# Fitting an antibody to a DinI family protein

The surface this antibody covers on its target, a DinI family protein, combines helix, strand and loop, with hydrophobic side chains lying among polar and charged ones.

Target sequence: MRIEIMLVKNQKTSQSVVDAFREEVDKRVIALFPNAVVQVRQGSYNKIEMPGVEVDEDRRRLNDLLQNVWADDSWLH

Starting antibody Fv: VH: EVQLVQSGAEVKKPGSSVKVSCKASGYTFTGYIIHWVRQAPGQGLEWIGEIDPKTGLTKYNQKFKDRATLTVDKSTSTAYMELSSLRSEDTAVYYCARQKFFTVYGGMDVWGQGTLVTVSS VL: DIQMTQSPSSVSASVGDRVTITCKASQSVSSYLAWYQQKPGKSPKLLIYKGNTRASGVPSRFSDSGSGTDFTLTISSLQPEDFATYFCQQYDYSPLTFGGGTKVEIK

Modelled complex:
């Protein structure tokens, strides 16, 4: 199971922010899917790909998790 | 309950500006992109642009880039769209709508009620 | 800009009919397509996104098929509350663009 996240590259999204986001996502994703691999990179637009996640409910749970991490400000410091 | 509540209808003269507000409630405002979409009478939907309330970053449809300004006030969970140099063809219902920051698993899932802007002399 | 072409522009149908609406993109949008329902005087309501994912509370009679450039919304058994205008929308590329709409009306 692989979760590939692209965050738009801008002045407010430094590599340290990307690393903190990945760490928080890793922590929460491993709690649900112990064998998952999370990759976060910067690029031209915000995107998620979930290769090998074939169950719609799992995709929804992962999307909700990622949305909740992004909305939460606690990891930004 | 998740809601987007927009400001009331406006009647404007050509050449003036309008600023429409969109107050969000029932969810974490900074977690969702706010889009602005308009619909002229009897016509389809036209995307004006979007703003990320967390960062303030905007994207505009090139058609509106010189006249539209999207802003947010995080303290009041309110988004604003200002359209300047109004013409009669700007007469439309203007909608705000939210979309999850990670758009791959979401469309515009909550819409405001719409704000009619009428431009006439 | 990606042009979204819907057909038909309108359809007359009866309760219980199967209704299909097509949407064609001028270039591939992968699966980043949404469908909206709009009733007169109301704002649009999200039905389907990411190809064939129904939004919360949307009945199973609504489905979508396709990817890339060609998409079809199907209403398997039309109900009285389904008489409305339907829009497709791509969200793969900026600017976001909508189809021209398909009005489903009482026969």
């Amino acid at each position: 199971m692989r979760i590939e996240i692209m965050l738009v590259k801008n002045q407010k999204t430094s590599q340290s922010v990307v690393d903190a986001f990945r760490e928080e996502v890793d922590k929460r994703v491993i709690a649900l899917f112990p064998n998952a691999v999370v990759q976060v990179r910067q690029g031209s637009y915000n995107k998620i790909e979930m290769p090998g996640v074939e169950v719609d409910e799992d995709r929804r749970r992962l999307n909700d998790l990622l949305q909740n991490v992004w909305a939460d400000d606690s990891w930004l410091h | 309950e998740v809601q987007l509540v927009q400001s009331g209808a406006e009647v404007k003269k050509p050449g003036s500006s309008v600023k429409v507000s969109c107050k969000a409630s029932g969810y974490t405002f900074t977690g969702y992109i706010i889009h602005w979409v308009r619909q002229a009478p009897g016509q389809g939907l036209e995307w004006i642009g979007e703003i990320d309330p967390k960062t303030g970053l905007t994207k505009y449809n090139q058609k509106f880039k010189d006249r539209a300004t999207l802003t947010v006030d995080k303290s009041t969970s309110t988004a604003y769209m200002e359209l300047s140099s109004l013409r009669s063809e700007d007469t439309a219902v203007y909608y705000c709508a939210r979309q999850k920051f990670f758009t791959v698993y979401g469309g515009m899932d909550v819409w405001g009620q719409g704000t009619l802007v009428t431009v006439s002399s | 800009d990606i042009q979204m072409t819907q057909s038909p522009s309108s359809v007359s149908a009866s309760v219980g009919d199967r209704v299909t609406i097509t949407c064609k993109a001028s270039q591939s949008v992968s699966s980043y397509l949404a469908w909206y329902q709009q009733k007169p005087g109301k704002s649009p309501k999200l039905l389907i996104y990411k190809g064939n994912t129904r939004a919360s509370g949307v009945p199973s009679r609504f489905s979508d098929s396709g990817s890339g450039t060609d998409f079809t919304l199907t209403i398997s058994s039309l109900q009285p509350e389904d008489f409305a205008t339907y829009f497709c929308q791509q969200y793969d590329y900026s600017p976001l663009t909508f189809g021209g709409g398909t009005k489903v009306e009482i026969k």

H: marks heavy-chain residues, L: marks light-chain residues, and unprefixed residues belong to the target. Numbering runs sequentially along each chain, not by an antibody scheme. Every structure and binding change here is a computational prediction, not an observation.

At the start, the heavy chain dominates the interface. CDR-H1 lies against Q67 and A71, CDR-H2 reaches from N10 to D73, and CDR-H3 sets H:F101 and H:F102 against a hydrophobic patch that includes L7 and W70.

## Mutant 1

Problem: Does H:T30Q + H:Y32F + H:K54L + H:T55A favour binding or disfavour it?

Solution: The prediction disfavours it, so the starting design stays. No reliable pose emerges. Leucine cannot reproduce H:K54's salt bridge to D73, which is a plausible cost, but the four replacements cannot be judged separately.

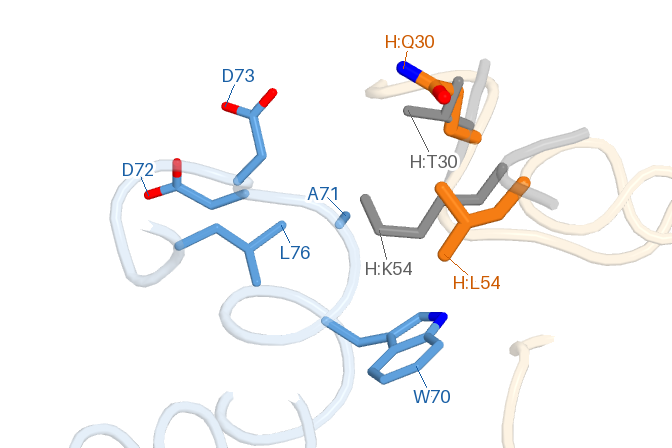
H:K54L and H:T30Q, with old side chains in gray, new ones in orange, and target residues including W70, A71 and D73 in blue. These views use one predicted model apiece and draw its polar contacts as dashes; the text follows the consensus of the predictions, so the two can differ.

## Mutant 2

Problem: Would I regret ordering L:D92Y, binding-wise?

Solution: Not really; predicted binding is about the same, and the replacement is not kept. Neither aspartate nor tyrosine at this CDR-L3 position touches the target consistently, which probably explains why. Elsewhere, H:L57 gains contact with V8.

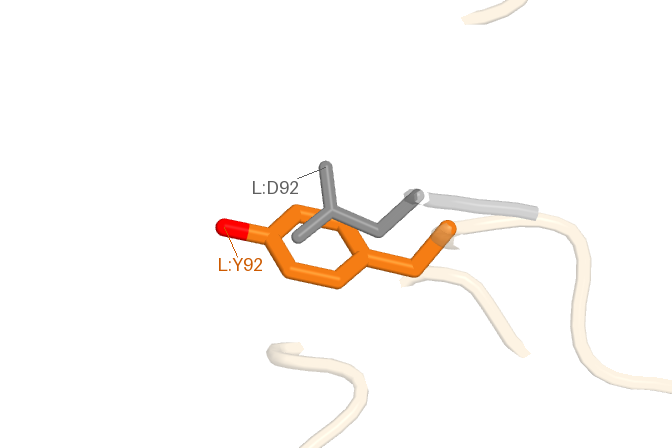
L:D92Y, with no target residue near enough to draw.

## Mutant 3

Problem: Is it fair to say that H:T55L + H:Y105D outperforms the best design so far?

Solution: Yes, it is predicted to bind better, and both replacements carry forward. In CDR-H2, H:L55 trades threonine's backbone hydrogen bond to K12 for packing against W70. Nearby, H:K54 gains contact with W75 and the D72 backbone, and H:T30 hydrogen-bonds to the A71 backbone.

In CDR-H3, H:D105 only grazes N63, whereas tyrosine rested on I48, M50, R59 and N63. Leucine meeting an aromatic ring seems the likelier benefit, though neither replacement is tested alone.

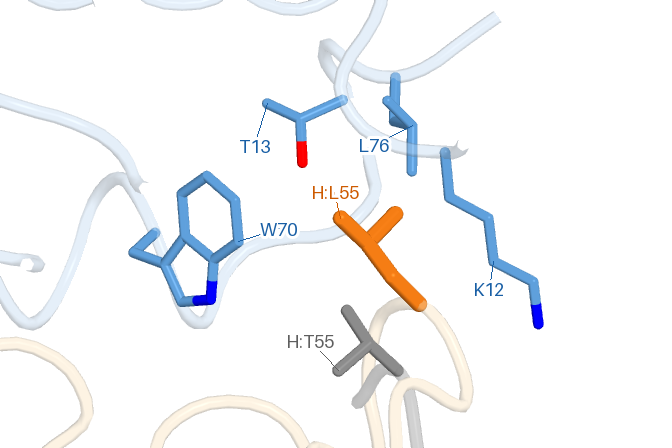
H:T55L beside K12, T13, W70 and L76.

## Mutant 4

Problem: What's the binding outcome of H:T103P?

Solution: A predicted reduction, so threonine stays. Both residues merely brush N46, but their CDR-H3 neighbours shift: H:F102 loses K47 and Q67, and H:V104 moves from K47 to I48. Proline's rigid ring may distort the loop.

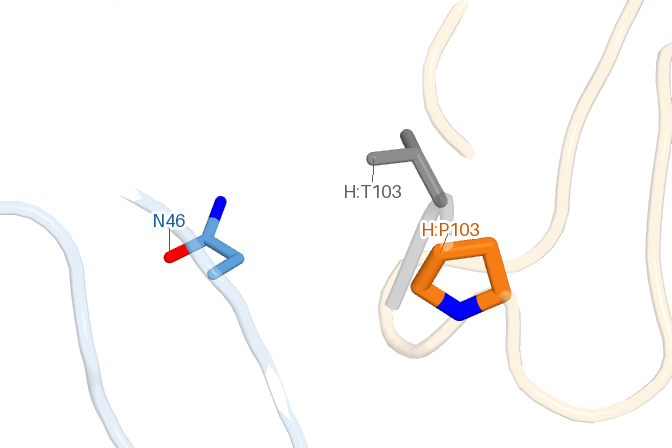
H:T103P next to N46.

## Mutant 5

Problem: Does H:L57E help binding or hinder it?

Solution: It helps in the model and is kept. Leucine touched N10 and K12. Glutamate retains only N10, while H:L55 settles against K12 and T13. An acid may suit this polar, lysine-bearing target loop better, although no salt bridge appears.

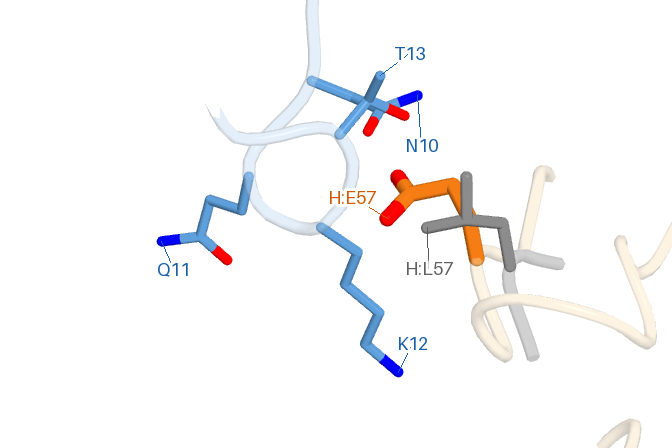
H:L57E alongside N10, Q11, K12 and T13.

## Mutant 6

Problem: Is H:T103I something I'd regret ordering?

Solution: Probably; predicted binding gets worse, and the mutant is dropped. Threonine now shares a backbone-to-backbone hydrogen bond with N46, and isoleucine preserves it. The cost may be indirect: L:D92 loses a hydrogen bond to Y45, and H:D105, now against N63, comes close to the similarly charged D64.

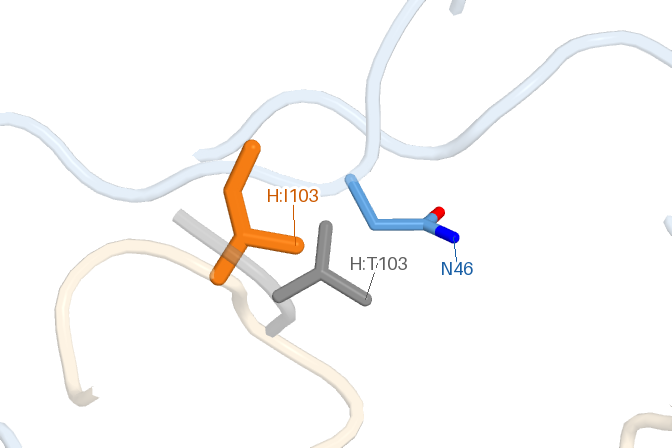
H:T103I next to N46.

## Mutant 7

Problem: Does H:T30R + H:G31Y + H:F101V + H:D105T outperform the best design so far?

Solution: No, it is predicted to bind far worse and is discarded. The model cannot place it with confidence. Valine may cover L7, N46 and W70 less well than H:F101, and tyrosine may crowd the spot where H:G31 bonds to Q67, but no single replacement can be blamed.

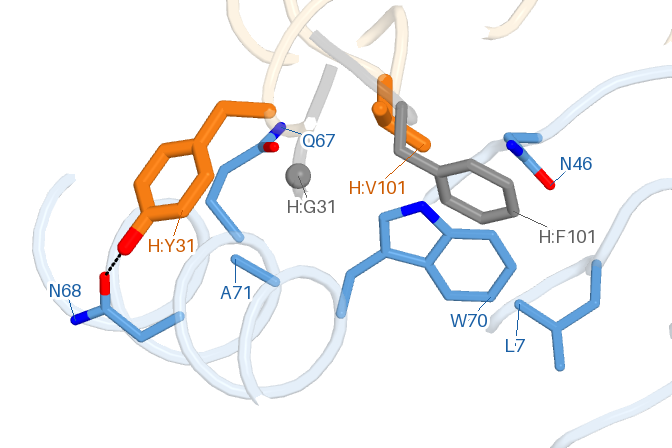
H:F101V and H:G31Y among L7, N46, Q67, N68, W70 and A71.

## Mutant 8

Problem: What does L:D92Y do to binding in the current design?

Solution: No meaningful shift is predicted, so aspartate stays. By now L:D92 both hydrogen-bonds to Y45 and rests against it. Tyrosine offers packing and a backbone hydrogen bond to the same residue, apparently an even trade.

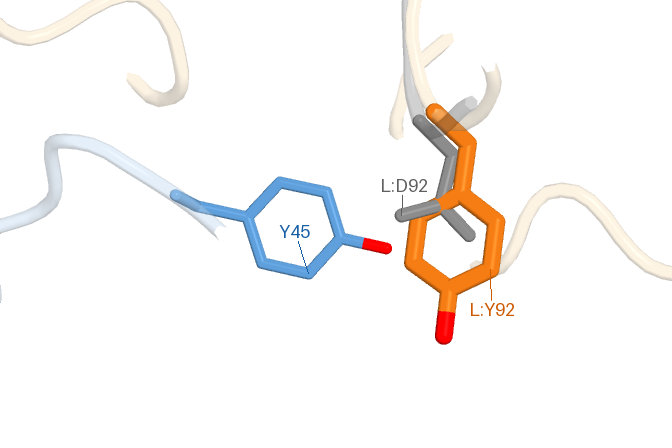
L:D92Y beside Y45.

## Mutant 9

Problem: Does H:G31S favour binding or disfavour it?

Solution: It strongly disfavours predicted binding, and glycine stays. H:G31 makes a backbone hydrogen bond to Q67, while the serine mutant has no dependable pose. This part of CDR-H1 may lack room for a side chain or need glycine's backbone freedom. Either would also fit mutant 7.

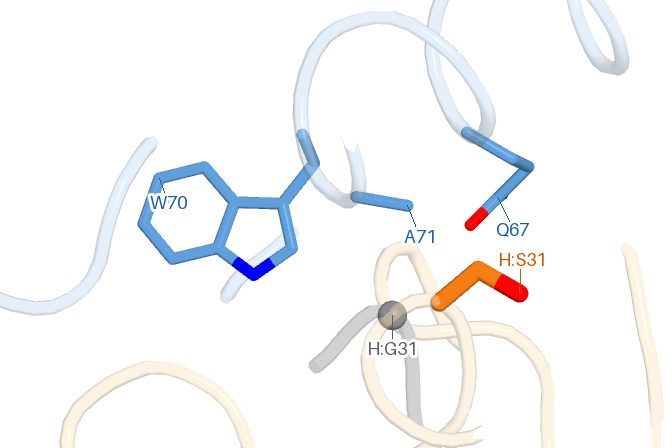
H:G31S near Q67, W70 and A71.

## Mutant 10

Problem: Would I regret ordering H:T28R + H:D52E + H:T103I + H:V104D?

Solution: No, it improves predicted binding, and all four carry forward. H:R28 keeps threonine's contact with A71. The longer H:E52 packs against and hydrogen-bonds to W70, which aspartate scarcely reached. H:I103 holds the N46 backbone bond and adds K47. H:D104 retains valine's K47 contact, touches I48 and hydrogen-bonds to its backbone.

Elsewhere, L:Y32 meets K47, while the bonds from H:G31 to Q67 and L:D92 to Y45 disappear. Credit belongs to the group: H:T103I hurt alone, so its companions may either accommodate it or outweigh it.

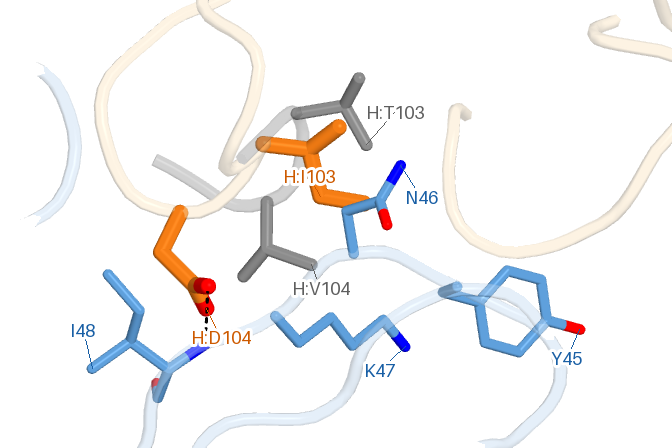
H:V104D and H:T103I along Y45, N46, K47 and I48.

## Mutant 11

Problem: On this background, does L:D92Y outperform the best design so far?

Solution: Yes, modelled binding improves, and tyrosine is kept. It gives up aspartate's salt bridge to K47, retains the backbone hydrogen bond to Y45 and adds packing there. H:I103 also reaches Y45, H:L55 reaches V17, and H:G31 regains Q67, though H:F102 loses F21.

Context seems to matter. In mutant 2 this position had no steady contact, and in mutant 8 aspartate already lay against Y45. Only here does the ring add that packing.

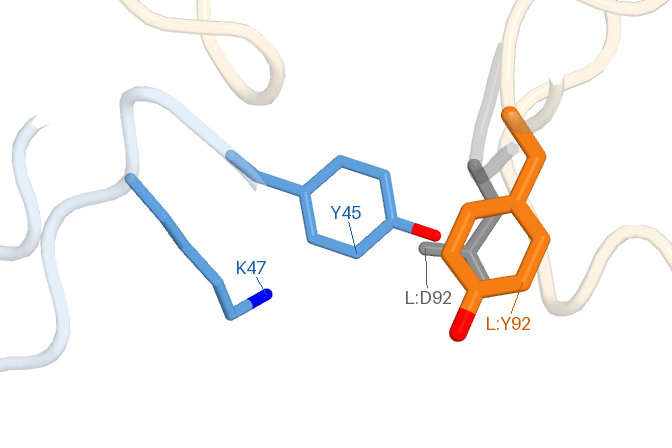
L:D92Y with Y45 and K47.

## Mutant 12

Problem: What's the binding outcome of H:L55A?

Solution: A large predicted reduction, so leucine stays. It spans K12, T13, V17 and W70, whereas alanine reaches only K12, through packing and a backbone hydrogen bond. H:E52 also loses W70, and H:K54 loses its D72 bond. A methyl group is probably too small to bridge the site and support its neighbours.

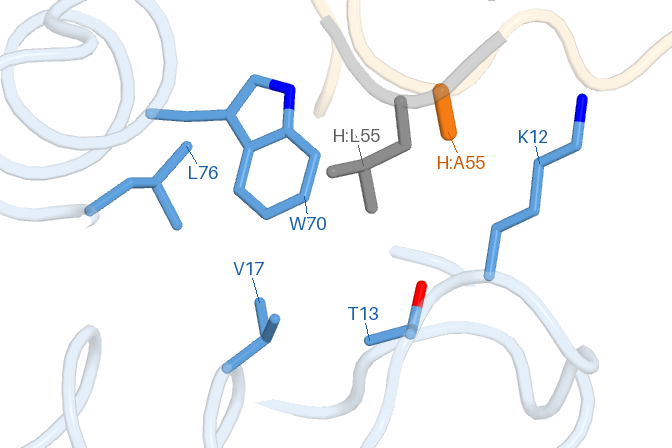
H:L55A amid K12, T13, V17, W70 and L76.

## Mutant 13

Problem: Does H:K54R + H:E57L help binding or hinder it?

Solution: It greatly hinders predicted binding, and neither replacement is kept. Arginine preserves the D73 salt bridge and adds a bond to the A71 backbone, but loses W75. H:L57 reclaims K12, while H:L55 loses K12 and V17. Undoing mutant 5 probably contributes; arginine's share is unclear.

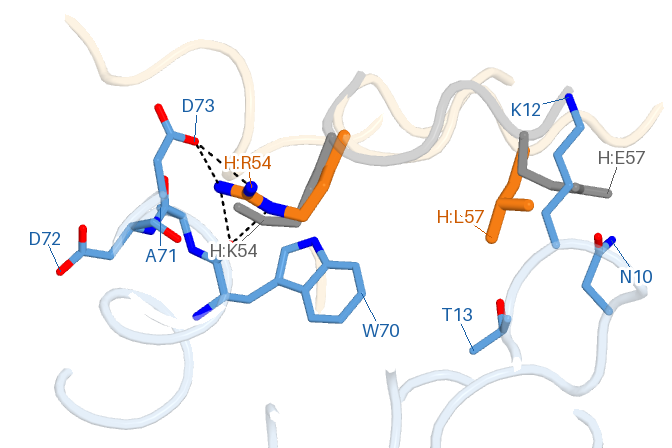
H:K54R and H:E57L with target residues including N10, K12, W70 and D73.

## Mutant 14

Problem: Is H:L55I an order I'd regret?

Solution: Probably; computed binding is far worse, and leucine stays. Isoleucine holds K12 and T13 but misses V17 and W70, as alanine did. The two isomers are equal in size, so shape is the likely cause: branching nearer the backbone puts the bulk in a different place.

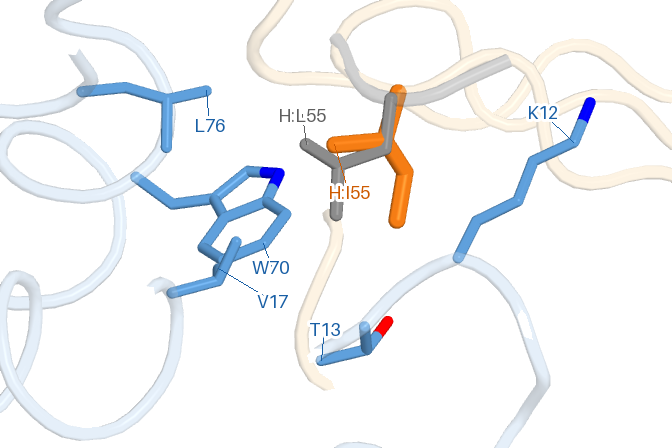
H:L55I amid K12, T13, V17, W70 and L76.

## Mutant 15

Problem: Is it fair to say that H:K54R + H:F101I + H:I103F + L:Y92D beats the best design so far?

Solution: No, it falls far short in the prediction and is dropped. Without a trustworthy pose, the cause is uncertain. It removes the H:F101 ring from L7, N46 and W70, reverses mutant 11, and alters the side chains facing W75 and K47.

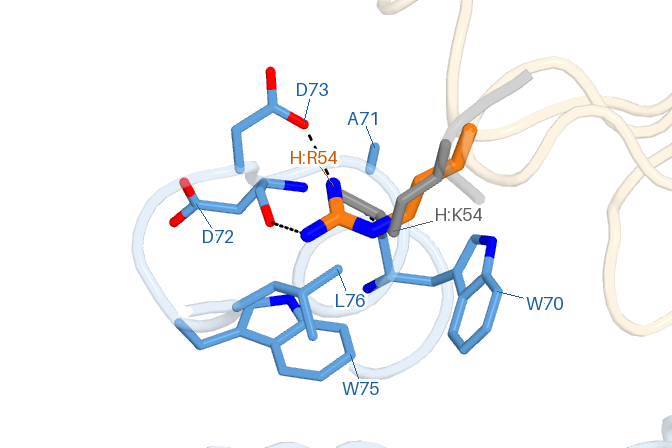
H:K54R near W70, A71, D72, D73, W75 and L76.

## Mutant 16

Problem: What does H:T30S do to binding?

Solution: It brings a predicted improvement and is kept. Serine preserves the hydrogen bond to the A71 backbone and adds one to D73, while H:Y32 regains contact with Q67. Shedding threonine's methyl group may let the hydroxyl turn toward the acid.

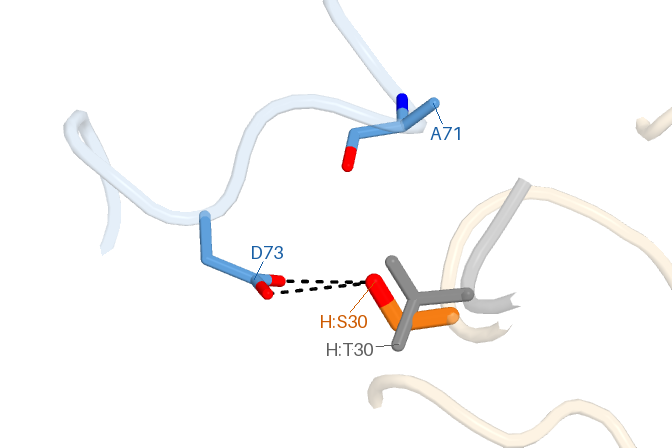
H:T30S beside A71 and D73.

## The final design

Mutant 16 is the overall best, predicted to bind far better than the start, with a confidently modelled interface. It carries H:T28R + H:T30S + H:D52E + H:T55L + H:L57E + H:T103I + H:V104D + H:Y105D + L:D92Y.

Final sequence: VH: EVQLVQSGAEVKKPGSSVKVSCKASGYRFSGYIIHWVRQAPGQGLEWIGEIEPKLGETKYNQKFKDRATLTVDKSTSTAYMELSSLRSEDTAVYYCARQKFFIDDGGMDVWGQGTLVTVSS VL: DIQMTQSPSSVSASVGDRVTITCKASQSVSSYLAWYQQKPGKSPKLLIYKGNTRASGVPSRFSDSGSGTDFTLTISSLQPEDFATYFCQQYYYSPLTFGGGTKVEIK

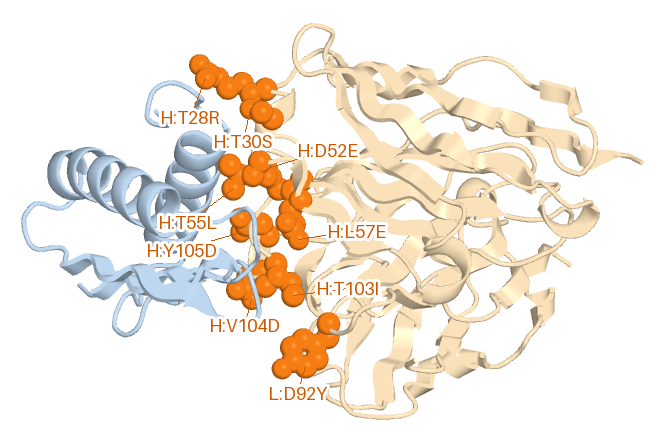
The whole final complex, with the target in pale blue, the binder in pale orange, and side chains that differ from the start as orange spheres.

## What this target wants

The predictions favour a hydrophobic centre. H:F101 covers L7 and W70, H:F102 meets I5, I48 and L66, and H:L55 bridges from K12 and T13 to V17 and W70. The case for leucine is the most direct, since the phenylalanines are never changed alone.

Around that centre, they favour glycine at H:31 by Q67, a small hydroxyl at H:30 by D73, and glutamate at H:57 by N10. The best model also pairs H:K54 with D73, H:R28 with D72, H:D104 with K47 and H:E52 with W70, though none of these is tested in isolation. Tyrosine at L:92 helps when it adds packing against Y45.

The predictions argue against adding a side chain at H:31, shrinking or rebranching H:L55, and putting proline at H:103, where even isoleucine is accepted only alongside other replacements. They also suggest leaving H:K54 and H:F101 in place, because every combination that replaces either is expected to bind worse.